# Changing a nanobody against an Acinetobacter Imm33-like protein

Our target was an Imm33-like domain-containing protein from Acinetobacter.

Target sequence: MVAVALDSLGKIPITGIRNILEEGENISWFFYCGEFSEDDDFFKPMHISHLENYLPEVIPYLALEEGFRFVIDKQGYEDVWKEE

Starting nanobody, numbered sequentially along the chain: EVQLVESGGGLVQPGGSLRLSCAASGFTVSNYAMGWFRQAPGQEREFVAAIGAISGRTDYSDSAEGRFTISRDNAKNTVYLQMNSLKPEDTGVYFCARIRGINRPNEVDVWGQGTQVTVSS

Predicted complex (target, then binder):
């Protein structure tokens, strides 16, 4: 399971966040496009098997370790860092 | 402990080639942007080349473009700089670096100790 801001799809840039899983959590990856929103309904759960259909650009980034974040666009921009 | 160890420097004639290696330990090299910098005596360190984290995109300084190639071998956790058509102006200490991102080459968080490259007749 991953979390995707479905209503943000199509916007630029694409942001991915791999949180460190804590006890009781089952979603590590969060993806959104454009600006972040704190609305409770911003993120929707999605099976990881469907992710490529909605956000094919993020698939290579699933190899990142916990605690990493990235921002990409469709023009070759890439920013990848570990949140401390 | 995070560490970068460069090797492969030496003395070479103009027009020659060298391959520098940067062995990384304490982290997975493909999770970070990596770069090569160089410093001539009396000069500030200058950017030479970078390779992006996951994307593997490369970027080069004007002086390196077309002559140098940055690459990495994820299985060996190692970054390389292939330097061809070397000129006396390329002389300096070459440093491997872990950088925050390919678009942020001035934000280096880990430096290697450097390897000397001397291009002279």
């Amino acid at each position: 399971m991953v979390a995707v801001a479905l209503d943000s799809l199509g916007k630029i840039p694409i942001t991915g966040i791999r949180n460190i899983l804590e006890e009781g959590e089952n979603i590590s990856w969060f993806f959104y496009c454009g600006e972040f929103s704190e609305d409770d309904d911003f993120f929707k759960p999605m099976h990881i098997s469907h992710l490529e259909n909605y956000l094919p650009e993020v698939i290579p980034y699933l190899a990142l370790e916990e605690g990493f974040r990235f921002v990409i666009d469709k023009q070759g921009y890439e920013d990848v860092w570990k949140e401390e | 402990e995070v560490q970068l160890v460069e090797s492969g420097g030496g003395l070479v004639q103009p027009g020659g080639s060298l391959r520098l290696s940067c062995a990384a330990s304490g982290f997975t090299v493909s999770n970070y942007a990596m770069g090569w910098f160089r410093q001539a005596p009396g000069q500030e360190r200058e950017f030479v080349a970078a390779i992006g984290a996951i994307s593997g995109r490369t970027d080069y300084s004007d002086s390196a473009e077309g002559r140098f190639t940055i690459s990495r071998d994820n299985a060996k956790n190692t970054v390389y700089l292939q330097m061809n058509s070397l000129k006396p102006e390329d002389t300096g200490v070459y440093f491997c670096a872990r950088i925050r991102g390919i678009n942020r080459p001035n934000e280096v968080d880990v430096w290697g100790q450097g390897t000397q490259v001397t291009v002279s007749s």

Everything said here about structures and binding came from computed predictions, not measurements.

## R57N

We began in the binder's CDR2, where Arg57 became asparagine. The arginine had rested on the target's Gly76 and hydrogen-bonded to its backbone. The R57N change seemed to do nothing to predicted binding, so the starting design remained the current lead. Asn57 made no lasting contact, which suggested that the hydrogen bond was dispensable.

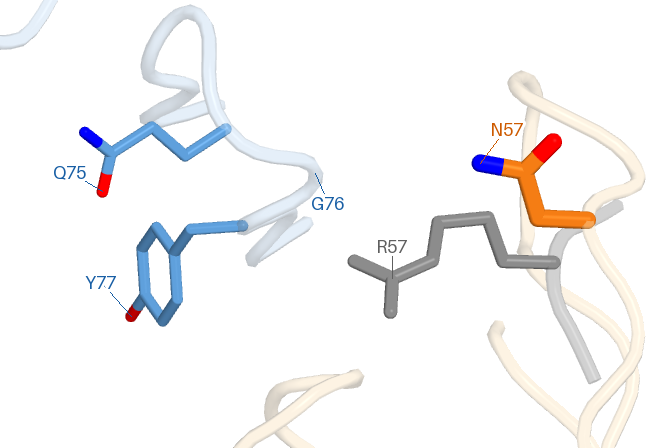
R57N near target Gln75, Gly76 and Tyr77, with the old side chain gray, the new one orange and target residues blue. Each close-up shows one of several predicted models, with close polar atoms joined by dashes; some don't hold up in repeat predictions, and the text doesn't count them.

## I54F

The next candidate put phenylalanine in place of CDR2's Ile54, which had nestled against the target's Pro60, Tyr61 and Leu64. Predicted binding by the I54F variant trailed that of the current lead. No reliable binding arrangement emerged, perhaps because the ring was too bulky for this hydrophobic patch.

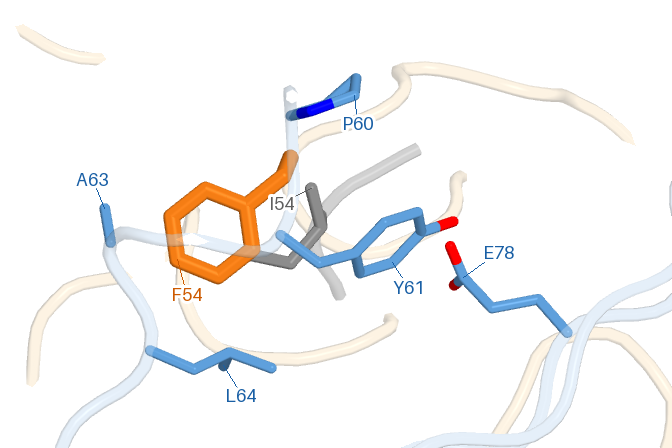
I54F beside target Pro60, Tyr61, Leu64 and Glu78.

## N103T

Over in CDR3, Asn103 became threonine. It had leaned on the target's Tyr77 and hydrogen-bonded to the Glu78 backbone. Per the model, N103T probably boosted affinity a great deal, and this candidate became the current lead.

Thr103 only grazed target Gly76 and Tyr77, but its neighbors gained hydrogen bonds: the Gly101 backbone reached target Asp79, and Ile102 paired backbone to backbone with target Glu78. Meanwhile, binder Thr28 lost its hydrogen bond to target Glu65, and binder Asn31 stopped packing there. The branched threonine may have helped by reshaping the loop.

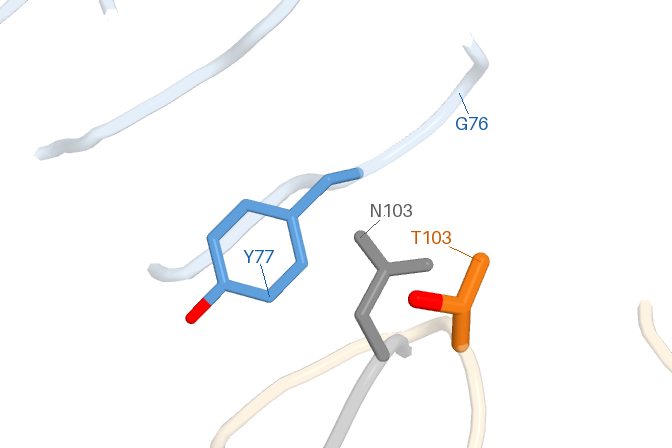
N103T near target Gly76 and Tyr77, with the earlier binder laid onto the new pose.

## Y32S

With Thr103 carried forward, CDR1's Tyr32 was changed to serine. Its ring had lain against the target's Phe68. The modelled grip of the Y32S variant loosened sharply. The binder could not be placed with confidence, plausibly because serine was too small to replace the packing between two aromatic rings.

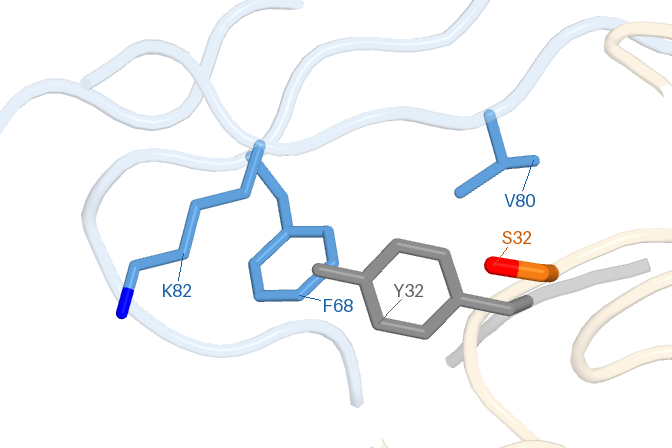
Y32S beside target Phe68, Val80 and Lys82.

## R100Y

Tyrosine then replaced CDR3's Arg100, which had formed a salt bridge with the target's Asp79 and lain against Trp81. What happened to predicted binding with R100Y was that it fell steeply. The complex was left uncertain. The charge was gone, and a rigid ring may have fitted poorly where a flexible chain had been.

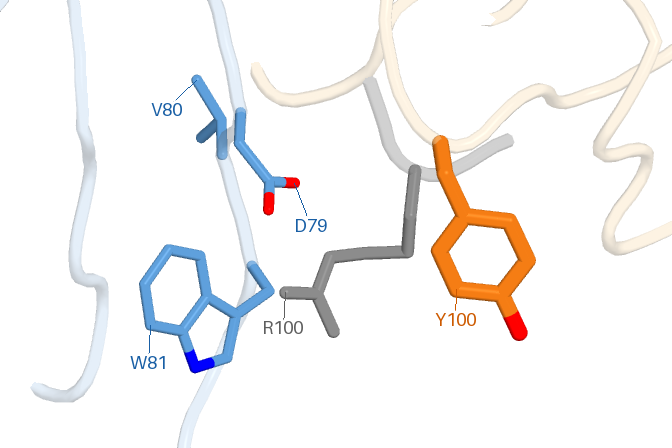
R100Y beside target Asp79, Val80 and Trp81.

## R57H

Back in CDR2, Arg57, by now simply resting on the target's Gly76, became histidine. The R57H change seemed to hurt predicted binding, and His57 hardly reached that glycine. Since asparagine had shed the contact without penalty in the starting design, lost packing alone did not explain this result.

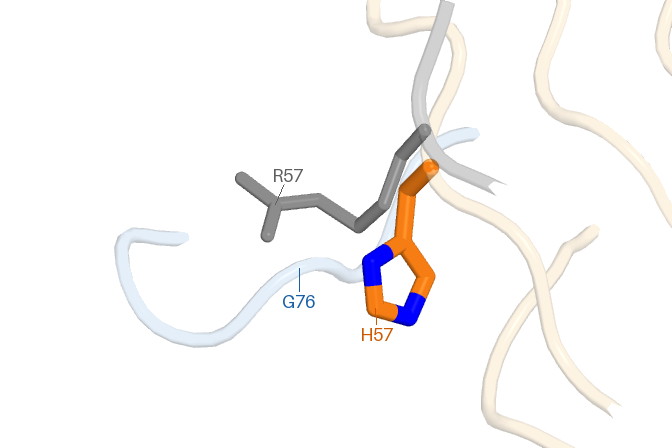
R57H next to target Gly76.

## G52A

This candidate added a methyl group at CDR2's Gly52, which had only brushed the target's Glu78. Computed binding by the G52A variant resembled that of the current lead, and the change was not kept. Ala52 was just as peripheral. Binder Ser55 lost its side-chain hydrogen bond to target Glu78, apparently at little cost.

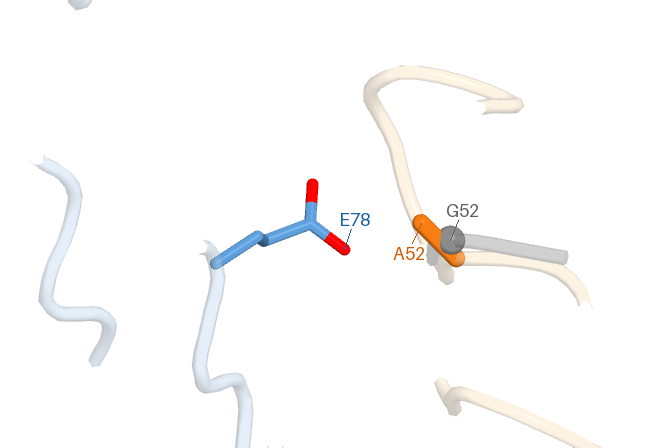
G52A next to target Glu78.

## R100I

Next, isoleucine took the place of binder Arg100, the partner of target Asp79 and Trp81. Per the model, R100I probably lowered affinity severely. There was no dependable structure to inspect, but a branched hydrocarbon could offer neither a salt bridge nor a side-chain hydrogen bond, and that may have mattered.

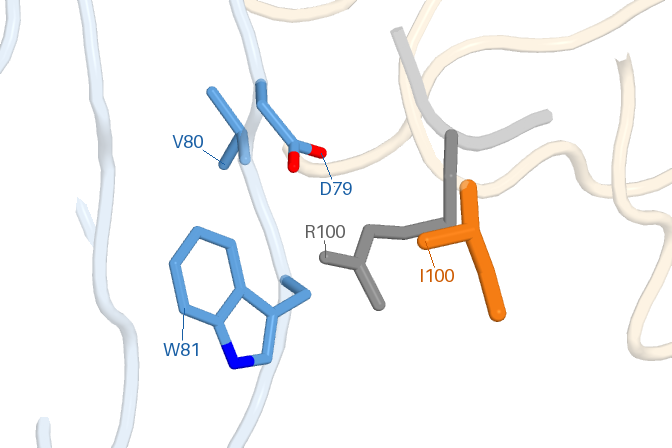
R100I beside target Asp79, Val80 and Trp81.

## I54T

Binder Ile54 was changed to threonine. Besides covering the target's Pro60, Tyr61 and Leu64, it had bonded to Glu78 through its backbone. The predicted grip of the I54T variant loosened greatly.

Thr54 hydrogen-bonded to the target's Pro60 backbone and still touched Leu64, while binder Asn31 regained target Glu65. However, the packing on target Pro60 and Tyr61 disappeared, as did the bonds from binder positions 54 and 55 to target Glu78. A new polar contact was apparently poor compensation for a well-seated hydrophobic side chain.

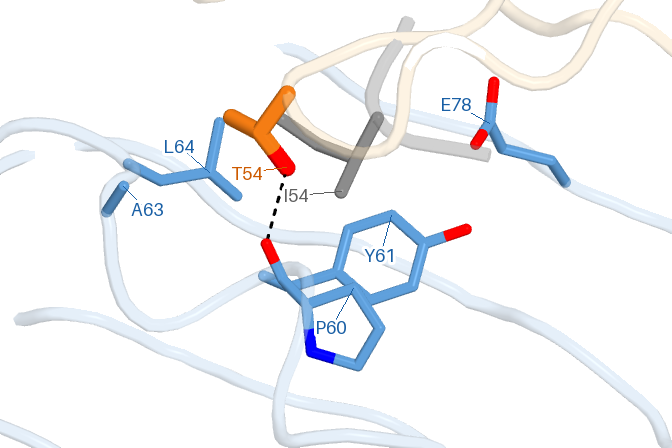
I54T among target Pro60, Tyr61, Leu64 and Glu78.

## G101R

In CDR3, Gly101, whose backbone had bonded to the target's Asp79, became arginine. With G101R, predicted binding went a long way down.

Arg101 took over the salt bridge to target Asp79 and the packing on Trp81, while binder Arg100 lost both. Binder Ile102 also lost its backbone pairing with target Glu78, although Thr28 and Arg57 recovered hydrogen bonds to target Glu65 and Gly76, respectively. The new arginine seemed to compete with its neighbor and disturb the loop.

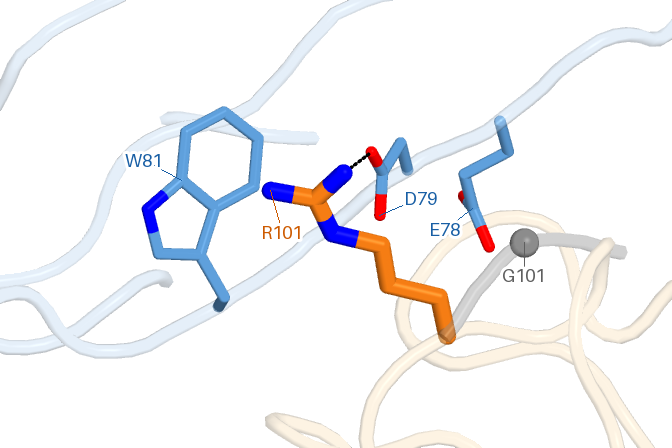
G101R beside target Glu78, Asp79 and Trp81.

## A53K

Lysine replaced CDR2's Ala53, which had sat against the target's Val80 and made a backbone hydrogen bond to Glu78. The A53K change seemed to hurt badly in the prediction. No convincing complex formed, and a long, charged chain probably could not fit where a methyl group had.

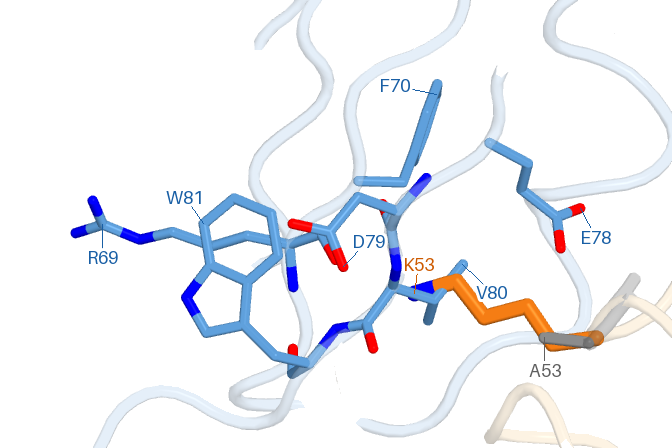
A53K laid onto the earlier design's pose, near target Phe70, Glu78 and Val80.

## T28H

In CDR1, Thr28 became histidine. At this stage the threonine only skimmed the target's Glu65. Modelled binding by the T28H variant fell short of the current lead's. His28 was equally marginal against that glutamate, so the contacts offered no explanation.

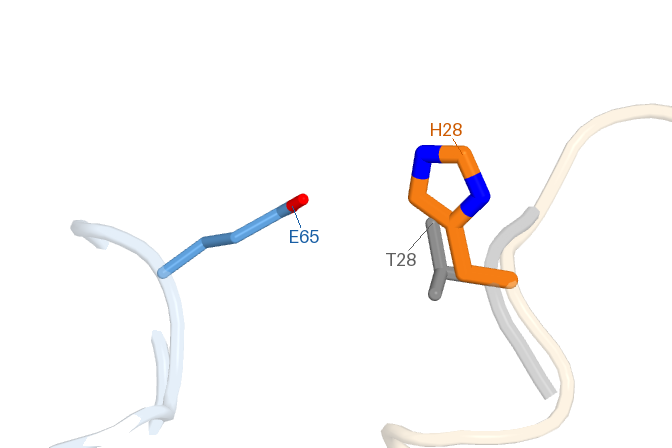
T28H next to target Glu65.

## T103V

Valine then replaced binder Thr103, which had lightly touched the target's Gly76 and Tyr77. Per the model, T103V probably lowered affinity. Yet Val103 packed more fully against target Tyr77. Because valine and threonine have nearly the same shape, the hydroxyl may have mattered to this version of the loop, though no contact showed how.

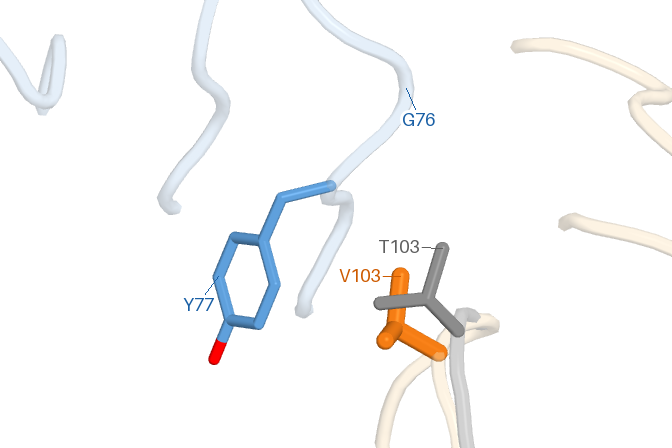
T103V near target Gly76 and Tyr77.

## I54F with Thr103 in place

Phenylalanine was now tried at binder position 54 in the Thr103 design, where isoleucine engaged the target's Pro60, Tyr61, Leu64 and Glu78. The computed grip of the I54F variant slackened drastically. Once again the binder found no trustworthy placement, reinforcing the idea that this patch had little room for a ring.

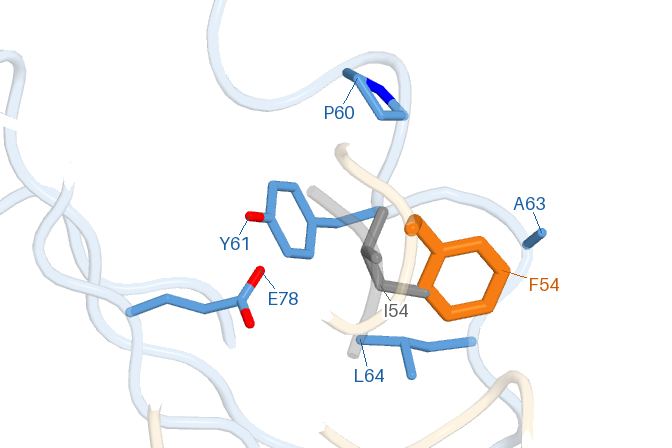
I54F among target Pro60, Tyr61, Leu64 and Glu78.

## R100A

This candidate trimmed binder Arg100 to alanine, removing the chain that had met target Asp79 and Trp81. What happened to predicted binding with R100A was a large drop. The model could not settle on a complex. A methyl group presumably offered too little to either target residue, so excess bulk could not be the only hazard here.

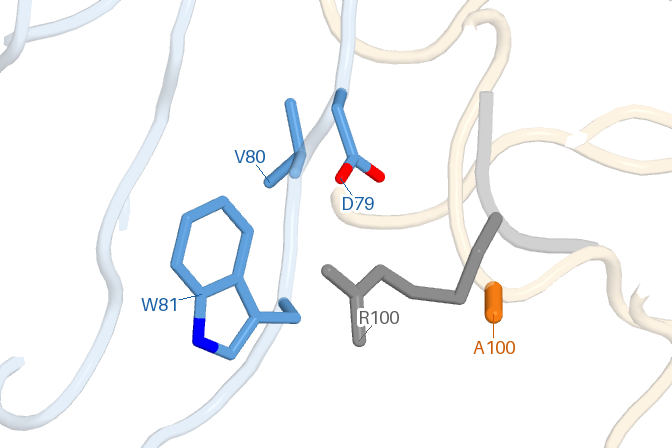
R100A laid onto the earlier design's pose, beside target Asp79, Val80 and Trp81.

## Y32Q

Glutamine replaced binder Tyr32, the ring against the target's Phe68. The Y32Q change seemed to do serious harm to predicted binding. Gln32 made only glancing contact with target Phe68, Val80, Trp81 and Lys82. Together with the serine result, this pointed to a need for tyrosine's broad aromatic surface.

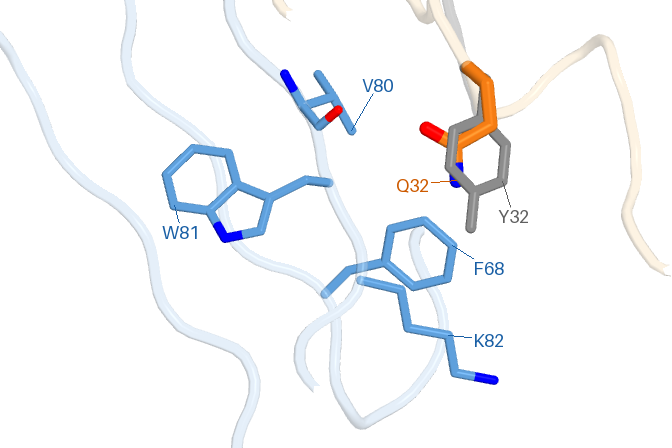
Y32Q beside target Phe68, Val80, Trp81 and Lys82.

## R100N

Binder Arg100, salt-bridged to the target's Asp79 and resting on Trp81, was changed to asparagine. Predicted binding by the R100N variant surpassed that of the current lead, and it took over that role.

Asn100 stayed against target Trp81 and hydrogen-bonded to the Lys82 backbone. Binder Gly101 traded its bond to target Asp79 for backbone pairing with Val80. Binder Ile102 gave up target Glu78, instead packing against Asp79 and bonding to it through its own backbone. The compact amide apparently supported this shifted arrangement in a way that tyrosine, isoleucine and alanine could not, making the salt bridge unnecessary.

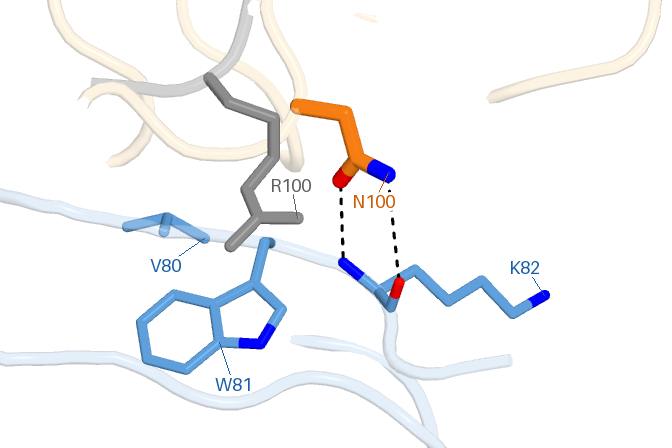
R100N near target Val80, Trp81 and Lys82, with the earlier binder laid onto the new pose.

## G101Y

With Asn100 and Thr103 both carried forward, tyrosine replaced binder Gly101, which had paired backbone to backbone with the target's Val80. Per the model, G101Y probably cut affinity heavily, and the binding geometry was unresolved. As with arginine, a large side chain may have blocked the close backbone approach that glycine allowed.

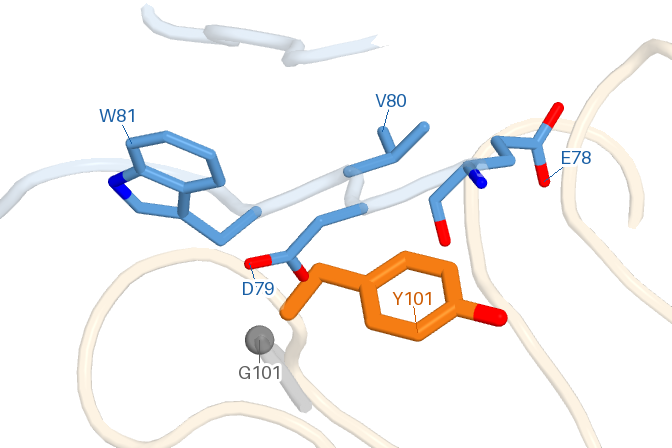
G101Y laid onto the earlier design's pose, near target Glu78, Asp79, Val80 and Trp81.

## T103L

Leucine replaced binder Thr103, which by now hydrogen-bonded to the target's Asp79. The predicted grip of the T103L variant neither tightened nor loosened, so threonine stayed. Leu103 merely brushed target Tyr77 and Asp79. The hydroxyl thus seemed dispensable here, although valine had been tested before R100N and was not directly comparable.

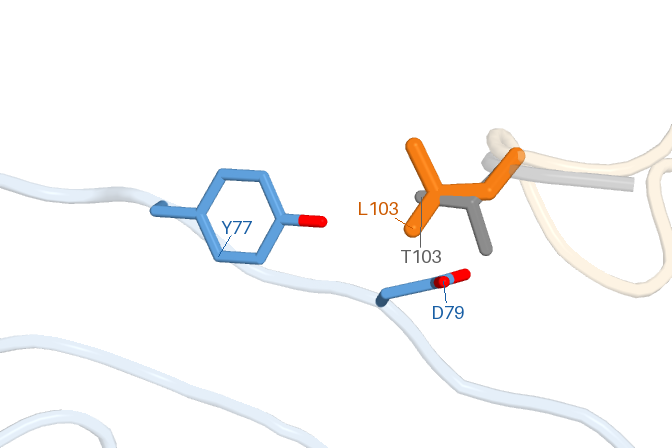
T103L beside target Tyr77 and Asp79.

## The design with N103T and R100N

The best design overall carried N103T and R100N, and was predicted to bind far better than the start, with a confidently modelled interface.

Its sequence was: EVQLVESGGGLVQPGGSLRLSCAASGFTVSNYAMGWFRQAPGQEREFVAAIGAISGRTDYSDSAEGRFTISRDNAKNTVYLQMNSLKPEDTGVYFCARINGITRPNEVDVWGQGTQVTVSS

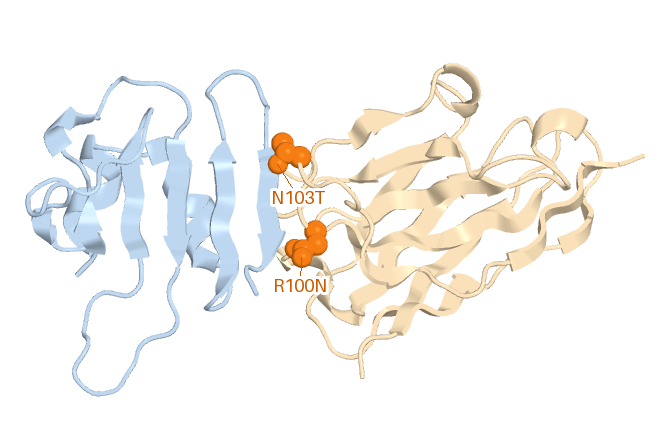
The whole final complex, with the target pale blue, the binder pale orange and the side chains changed by R100N and N103T as orange spheres.

So what did this target want? The predictions favored a binder that laid CDR2 and CDR3 along the target's strand from Glu78 to Lys82, with many hydrogen bonds involving backbone. In CDR3, that meant a compact amide at position 100 against target Trp81, glycine at 101, and Ile102 against target Tyr77 and Asp79. Threonine at 103 was preferred to asparagine or valine, though leucine matched it once Asn100 was present.

They also favored well-fitted packing: aromatic Tyr32 on target Phe68, small Ala53 on target Val80, and aliphatic Ile54 on target Pro60, Tyr61 and Leu64. Binder Asn31 and Ser55 added contacts but, like Ile102, were never varied. Alanine at binder position 52 and asparagine at 57 were tolerated without gain.

The binder changes to avoid, by these predictions, were large side chains at 53 or 101, loss of the ring at 32, a ring or a small polar residue at 54, histidine at 28 or 57, and tyrosine, isoleucine or alanine at 100.